Side-chain swaps in a minibinder against the PRC barrel domain of RimM

The starting design was an 88-residue minibinder that laid two helices across the strands and neighbouring loops of its target, the PRC barrel domain of ribosome maturation factor RimM from Chromohalobacter salexigens. Every structure and every change in binding described here was predicted, and none was measured.

Target sequence: PGDYYWYQLEGLRVETLDGECLGQVNYLFETGANDVLVIRPSEASLDERERLLPFLPDDVIRQVDLDAGRMIVDWDPEF

Starting binder sequence: SLNMSKEEKSEYRREFFRTAIKSQLEVKLEELKNGGSDINLEKLISIVGIFLERYGEDGITFEEVYEEVMSRAGSPIEAIEILLDYLQ

This is the structural model for those sequences.
């Protein structure tokens, strides 16, 4: 509606606030209350780990730039 | 939290994902028991496997979860029940 449909988020490059690439959005796992982003590693990612991120706008999700194909997140790569 | 220790943050994240994934698996289980629509079982196995690799005990891999479900489950209902056991 006014935010984002899940298919718009698939494939976005996910970067931390410090510019570290975590990979790309693989898909969203809908849970009814708190959706979960599943992040797959990419060629540019800092490691080969898949990650789970809570889809919490203005908390974890700091910017979604569909034109640039990028999502900025507040996330510690060790998690 | 501003001052959570590394261990506290890890436990908070583990519990957040565990409860979120478990809740949705329970919804899907009830839908199937009531004659519900298809589920994407491979996606469900994947997300439980990723959770266990990141937050689980003893280094269980998503490949191990996949193998157990595919070898033991005779139905989607049984598959979800196996996944829920991992999230107990």
């Amino acid at each position: 509606p006014g935010d984002y449909y899940w298919y718009q988020l698939e494939g976005l490059r996910v970067e931390t606030l410090d510019g570290e690439c975590l990979g790309q959005v693989n898909y969203l796992f809908e849970t009814g209350a708190n959706d979960v982003l599943v992040i797959r590693p990419s060629e540019a990612s800092l490691d080969e780990r898949e990650r789970l991120l809570p889809f919490l706008p203005d908390d974890v999700i700091r910017q979604v730039d569909l034109d640039a194909g990028r999502m900025i997140v507040d996330w510690d790569p060790e998690f | 939290s501003l001052n959570m220790s590394k261990e506290e943050k890890s436990e908070y994240r583990r519990e957040f994902f565990r409860t979120a994934i478990k809740s949705q698996l329970e919804v899907k289980l009830e839908e199937l028991k009531n004659g519900g629509s298809d589920i994407n079982l491979e996606k469900l196995i994947s997300i439980v496997g990723i959770f266990l690799e990141r937050y689980g005990e003893d280094g269980i891999t998503f490949e191990e979860v996949y193998e157990e479900v595919m070898s033991r489950a005779g139905s989607p209902i049984e598959a979800i029940e196996i996944l829920l056991d991992y999230l107990q």

On the binder's first helix, Phe17 sat in a hydrophobic patch formed by target Val36, Leu52, Leu53, Pro54 and Trp75. From the second helix, Leu44, Ile47, Ile50 and Phe51 covered the target's strands around Phe29, Val38 and Leu52. Binder Lys9 and Arg54 leaned on Phe79 at the end of the target chain.

The first variant carried L44Y, on the second helix, and the modelled interface was essentially unchanged. Tyrosine lay against target Phe29 as leucine had. Binder Tyr55 gained contact with target Phe79, while binder Ile21 and Ile47 lost some packing. The site appeared to accept a ring without rewarding it, and the starting design was kept.

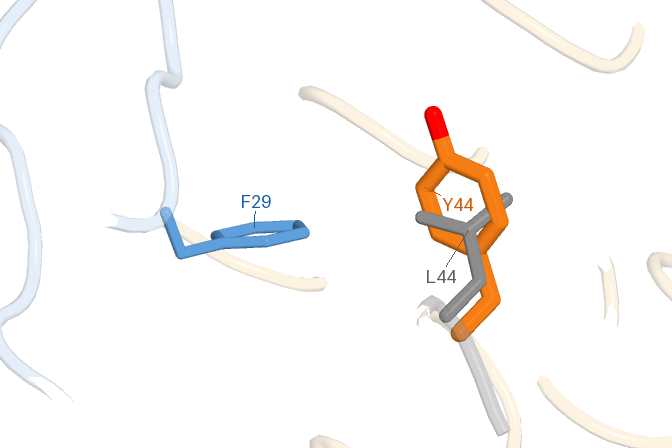
L44Y beside target Phe29, with the old side chain in gray, the new one in orange and the target in blue. Throughout, dashed lines are the polar contacts of just the one model drawn; the text follows the consensus of the predictions, so the two can differ.

With F17L+A20Y+I21Y, all on the first helix, the modelled interface deteriorated severely. No reliable binding arrangement emerged, so there were no new contacts to interpret. Shrinking binder Phe17 may have underfilled the hydrophobic patch, and two tyrosines may have crowded the surface near target Phe29. The swaps could not be judged separately, and all were dropped.

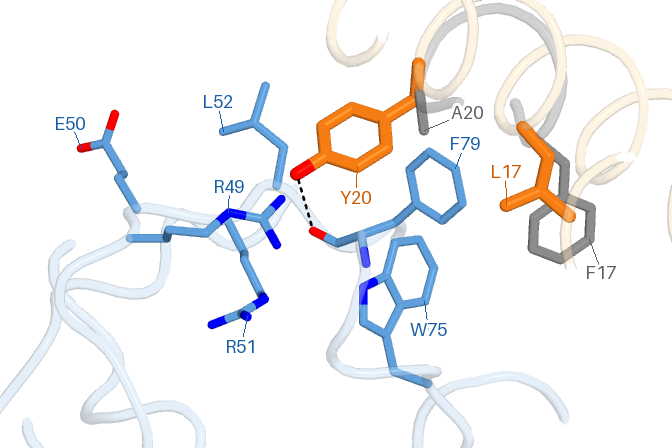
A20Y and F17L, with the old binder laid onto the new pose, shown with target Arg49, Glu50, Arg51, Leu52, Trp75 and Phe79.

I21V alone made the modelled interface deteriorate and was discarded. Isoleucine had rested on target Phe29, whereas valine, a carbon shorter, only grazed it and target Leu52. Binder Lys9, Phe16 and Gln24 also lost contacts. Since the Ile21 contact had vanished harmlessly with L44Y, this wider shift along the first helix may have mattered more.

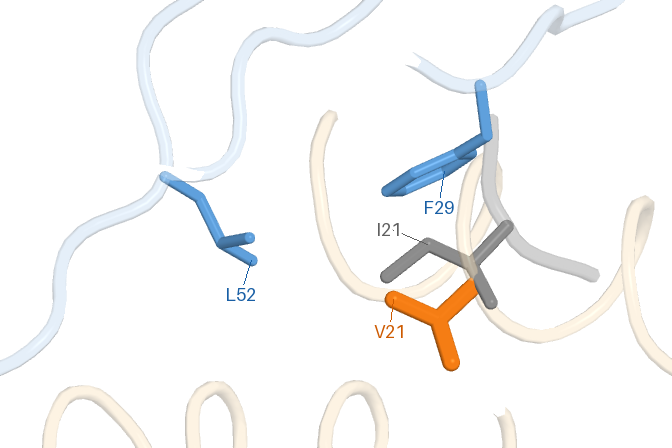
I21V with target Phe29 and Leu52.

Next came Q24E+K43R+S46N, and the modelled interface improved. On the first helix, Glu24 stayed against target Phe29 and Thr31 but gave up glutamine's hydrogen bond to the backbone of target Glu30. On the second, Arg43 kept lysine's packing on target Tyr27 and added a backbone hydrogen bond to it. Binder Asn46 formed hydrogen bonds with target Tyr27 and Glu50, where serine had hardly reached the surface. The longer amide plausibly suited this polar edge, although its share was not isolated. This variant became the best design so far.

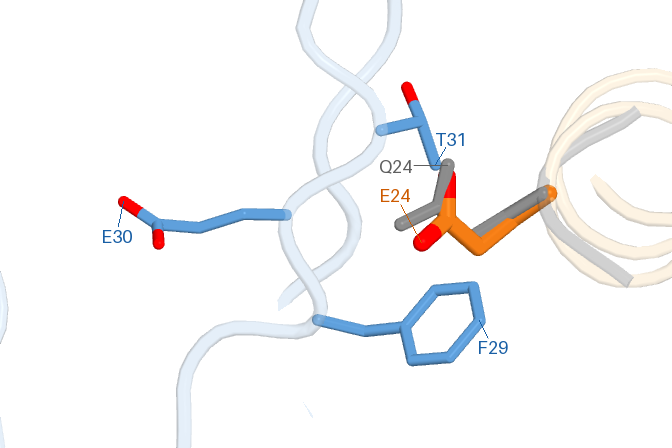
Q24E with target Phe29, Glu30 and Thr31.

Adding K9F+R43Y+R54N to that design caused a large deterioration of the modelled interface. Binder Phe9 scarcely met target Phe79, on which lysine had rested. Binder Tyr43 packed against target Tyr27 and Phe29 but lacked the backbone hydrogen bond, and binder Asn46 lost its own bond to Tyr27. Binder Asn54 left the target's tail to bond with target Arg49 and the backbone of Glu50. The disruption around Tyr27 was one possible cause, and the variant was set aside.

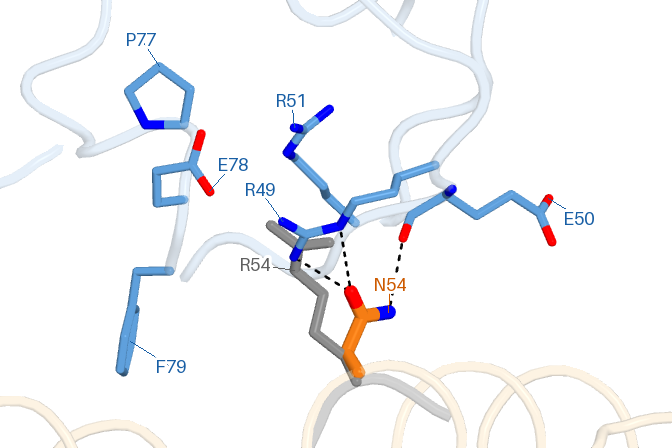
R54N with target Arg49, Glu50, Arg51, Pro77, Glu78 and Phe79.

The single swap S10F, on the first helix, improved the modelled interface greatly. Serine had only brushed target Phe79, and phenylalanine packed against it. A turn away, binder Lys6 also settled onto Phe79 and formed a salt bridge with target Asp76. Binder Arg54 lost hydrogen bonds to the tail's backbone but moved clear of the like charge of target Arg51. Covering an exposed aromatic ring with a larger side chain probably drove the gain, and S10F was carried forward.

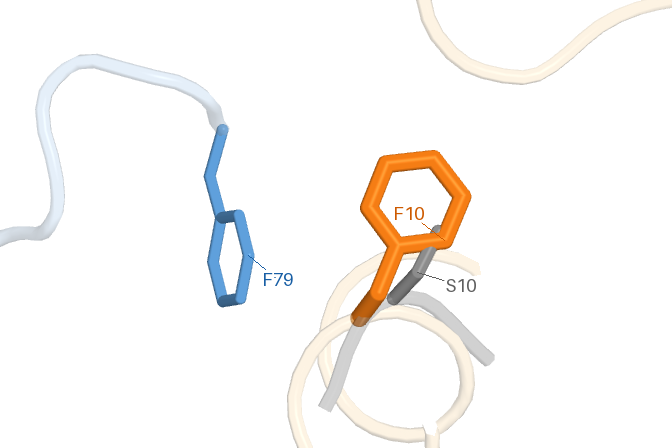
S10F with target Phe79.

Under E7K+F10S+I47P, the modelled interface deteriorated. Binder position 7 made no lasting target contact with either charge. Binder Ser10 still touched target Phe79, but binder Lys6 lost that ring and its salt bridges to target Asp76 and Glu78. Binder Ile47 had spanned target Phe29, Val36, Val38 and Leu52, while proline reached only Phe29. Proline also tends to distort helices, so either helix could have suffered. None of these swaps was kept.

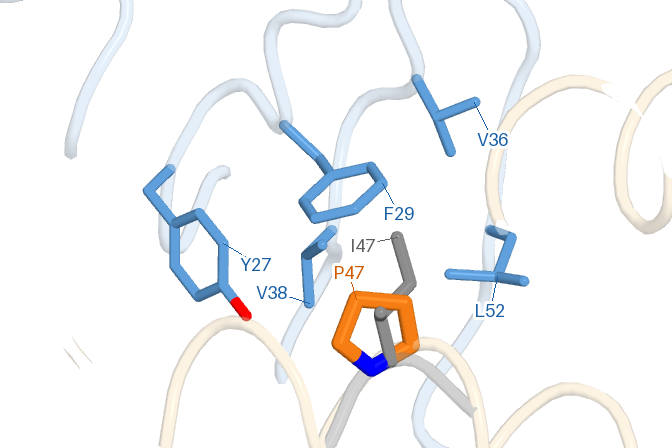
I47P with target Tyr27, Phe29, Val36, Val38 and Leu52.

R13Y+R54N+Q88N brought a slight improvement in the modelled interface. On the first helix, Tyr13 kept arginine's contacts with target Trp75 and Phe79 and extended to Pro54, a natural partner for an aromatic ring. Binder Arg54 had lain close to the like charge of target Arg49. Neutral Asn54 hydrogen-bonded to that residue instead, and traded a backbone bond with target Glu78 for one with Glu50. Binder position 88 had no stable contact before or after. Either interface swap could have helped, and all three entered the best design so far.

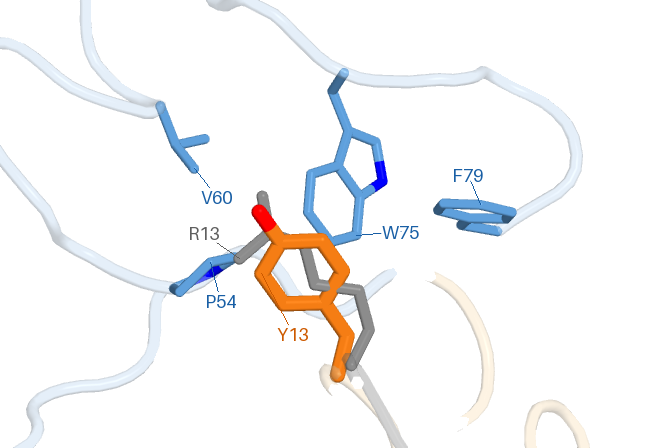
R13Y with target Pro54, Val60, Trp75 and Phe79.

When F16E+E24D+I47A was tried, the modelled interface deteriorated. Binder Phe16 had covered target Asn34, Pro54 and Leu56, and glutamate offered only a hydrogen bond to Asn34. The shorter binder Asp24 largely withdrew from target Phe29 and Thr31, and binder Ala47 retained only target Phe29. Each swap removed packing, which the new polar contacts apparently could not replace, so the variant was dropped.

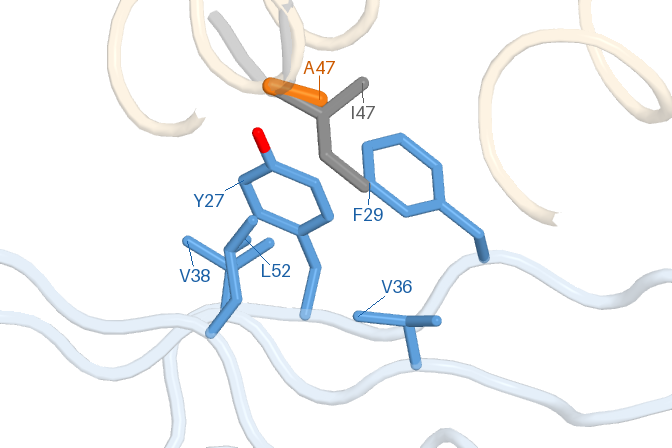
I47A with target Tyr27, Phe29, Val36, Val38 and Leu52.

I50Y, on the second helix, also led to a deterioration of the modelled interface. Isoleucine had lain along target Glu50, Arg51 and Leu52. Tyrosine kept Glu50 and reached target Val38 but left the other two, while binder Arg43 and Asn46 both lost their hydrogen bonds to target Tyr27. The bulky ring may have unsettled that neighbouring polar edge. Isoleucine stayed.

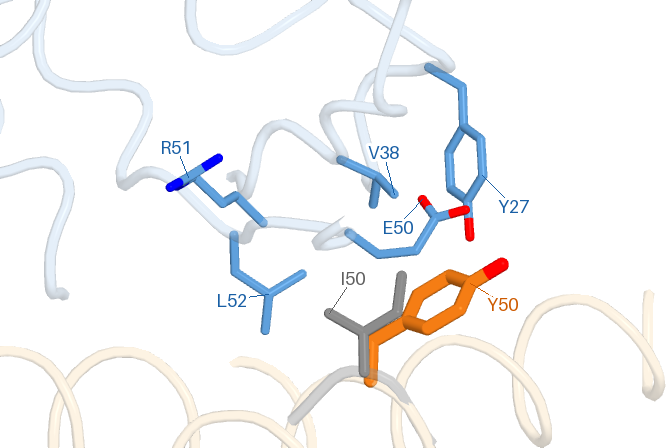
I50Y with target Tyr27, Val38, Glu50, Arg51 and Leu52.

The variant F10Y+I21M+I50F saw the modelled interface deteriorate and was not retained. The swapped residues' own contacts did not explain this: binder Tyr10 added a hydrogen bond to target Asp76, binder Met21 reached target Phe29, and binder Phe50 kept isoleucine's partners. The cost may have lain nearby, where binder Lys6 and Lys9 came off target Phe79 and Lys6 lost its salt bridge to target Glu78.

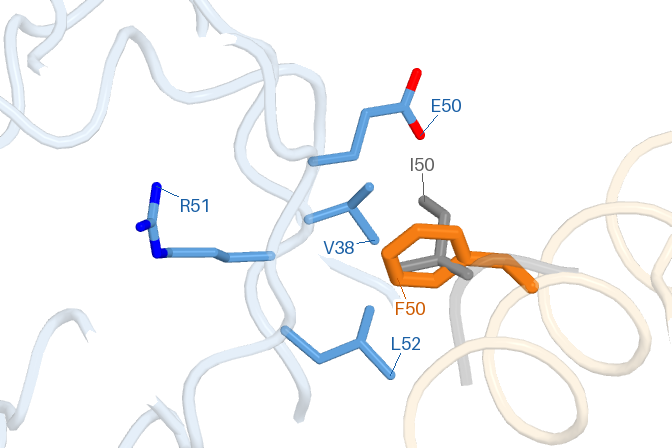
I50F with target Val38, Glu50, Arg51 and Leu52.

N40D+I47V+Y55F left the modelled interface about where it was, and the best design so far stood. Binder position 40, in a loop, did not engage the target. Binder Val47 touched target Tyr27 and Phe29 but no longer Val36, Val38 or Leu52, while binder Phe55 packed against target Phe79, which tyrosine had only skimmed. Either gains offset losses, or isoleucine's full reach was not essential.

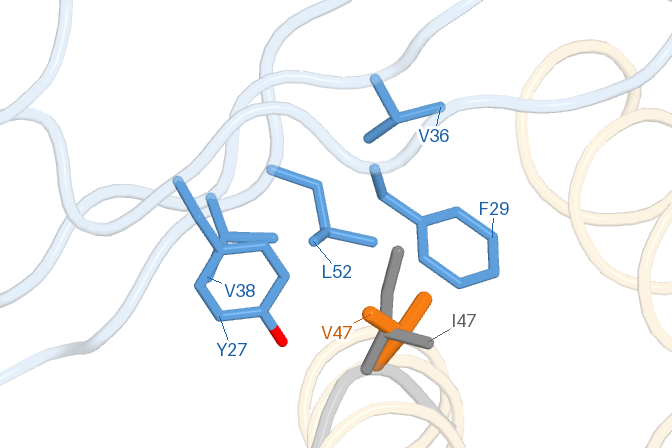
I47V with target Tyr27, Phe29, Val36, Val38 and Leu52.

With F10K+Y55F+G59D, the modelled interface again held steady. Binder Lys10 lay against target Phe79 as phenylalanine had, presumably through its long hydrocarbon stem, and binder Phe55 met the same ring. Binder loop position 59 remained uninvolved. An aromatic residue at position 10 thus seemed dispensable, at least alongside Phe55. These swaps were not carried forward.

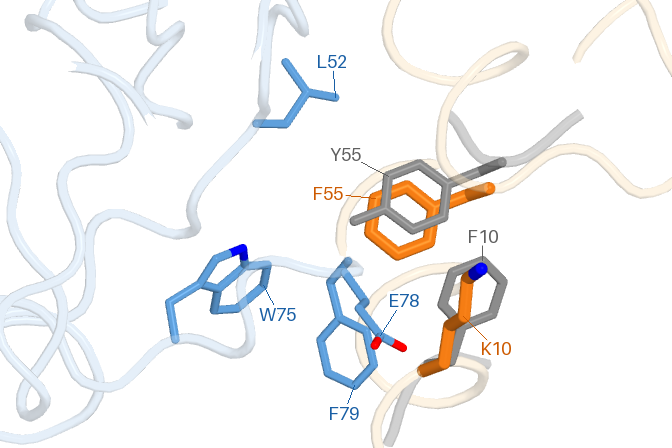
Y55F and F10K with target Leu52, Trp75, Glu78 and Phe79.

I50L made no appreciable difference to the modelled interface and was not adopted. Leucine kept target Glu50 and Leu52 and exchanged Arg51 for Val38. Binder Arg43 lost its backbone hydrogen bond to target Tyr27 at no evident cost. Unlike tyrosine at this site, leucine preserved both the Leu52 contact and the hydrogen bond from binder Asn46, which may explain why it was tolerated.

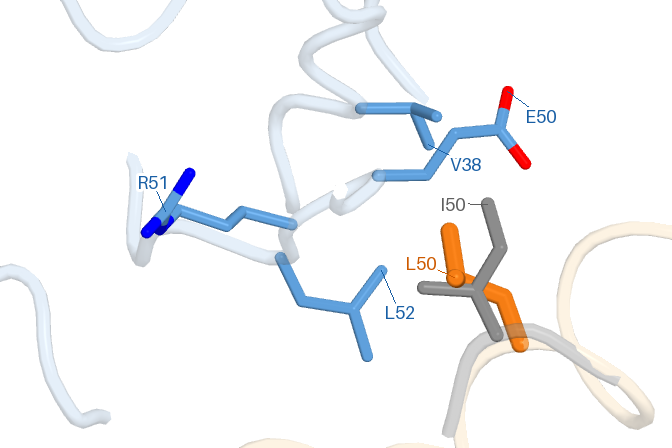
I50L with target Val38, Glu50, Arg51 and Leu52.

After K6H+F10L+I50R, the modelled interface neither improved nor deteriorated noticeably. Binder His6 stayed on target Phe79 without lysine's salt bridges, and binder Leu10 covered that ring too. Binder Arg50 gave up packing on target Arg51 and Leu52 but formed a salt bridge with target Glu50, perhaps making up for the losses. The best design so far remained in place.

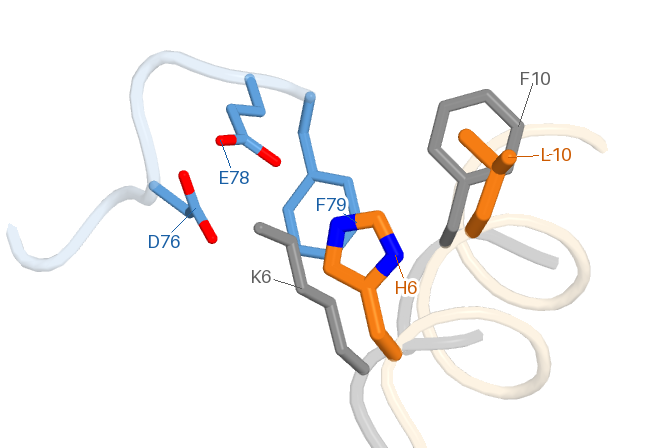
K6H and F10L with target Asp76, Glu78 and Phe79.

The best design overall carried S10F+R13Y+Q24E+K43R+S46N+R54N+Q88N. Its modelled interface was greatly improved over the start and was predicted with confidence.

Final binder sequence: SLNMSKEEKFEYYREFFRTAIKSELEVKLEELKNGGSDINLERLINIVGIFLENYGEDGITFEEVYEEVMSRAGSPIEAIEILLDYLN

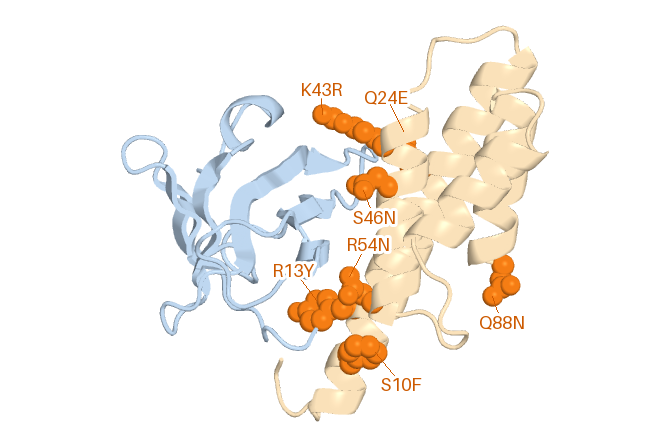
The final complex, with the target in pale blue, the binder in pale orange and the side chains that differ from the start as orange spheres.

Taken together, the predictions favored a binder that covered both the target's hydrophobic strands and its aromatic tail. Binder Phe16, Phe17 and Ile47 carried the central packing, supported by Leu44 and Phe51. The clearest gain came from a large side chain at binder position 10 against target Phe79: phenylalanine, with leucine or lysine tolerated in combination with other swaps. Binder position 50 suited isoleucine or leucine, and accepted arginine in a variant where it paired with target Glu50.

Around that core, the favored design placed binder Lys6 by the acidic target Asp76 and Glu78, binder Tyr13 on target Pro54 and Trp75, binder Asn46 by target Tyr27, and neutral binder Asn54 by target Arg49, although none of these was tested alone. The predictions argued against valine at binder position 21 and tyrosine at 50. On the less direct evidence of combined swaps, they also disfavored phenylalanine at 50, proline or alanine at 47, tyrosines at 20, 21 and 43, and giving up the rings at 16 and 17.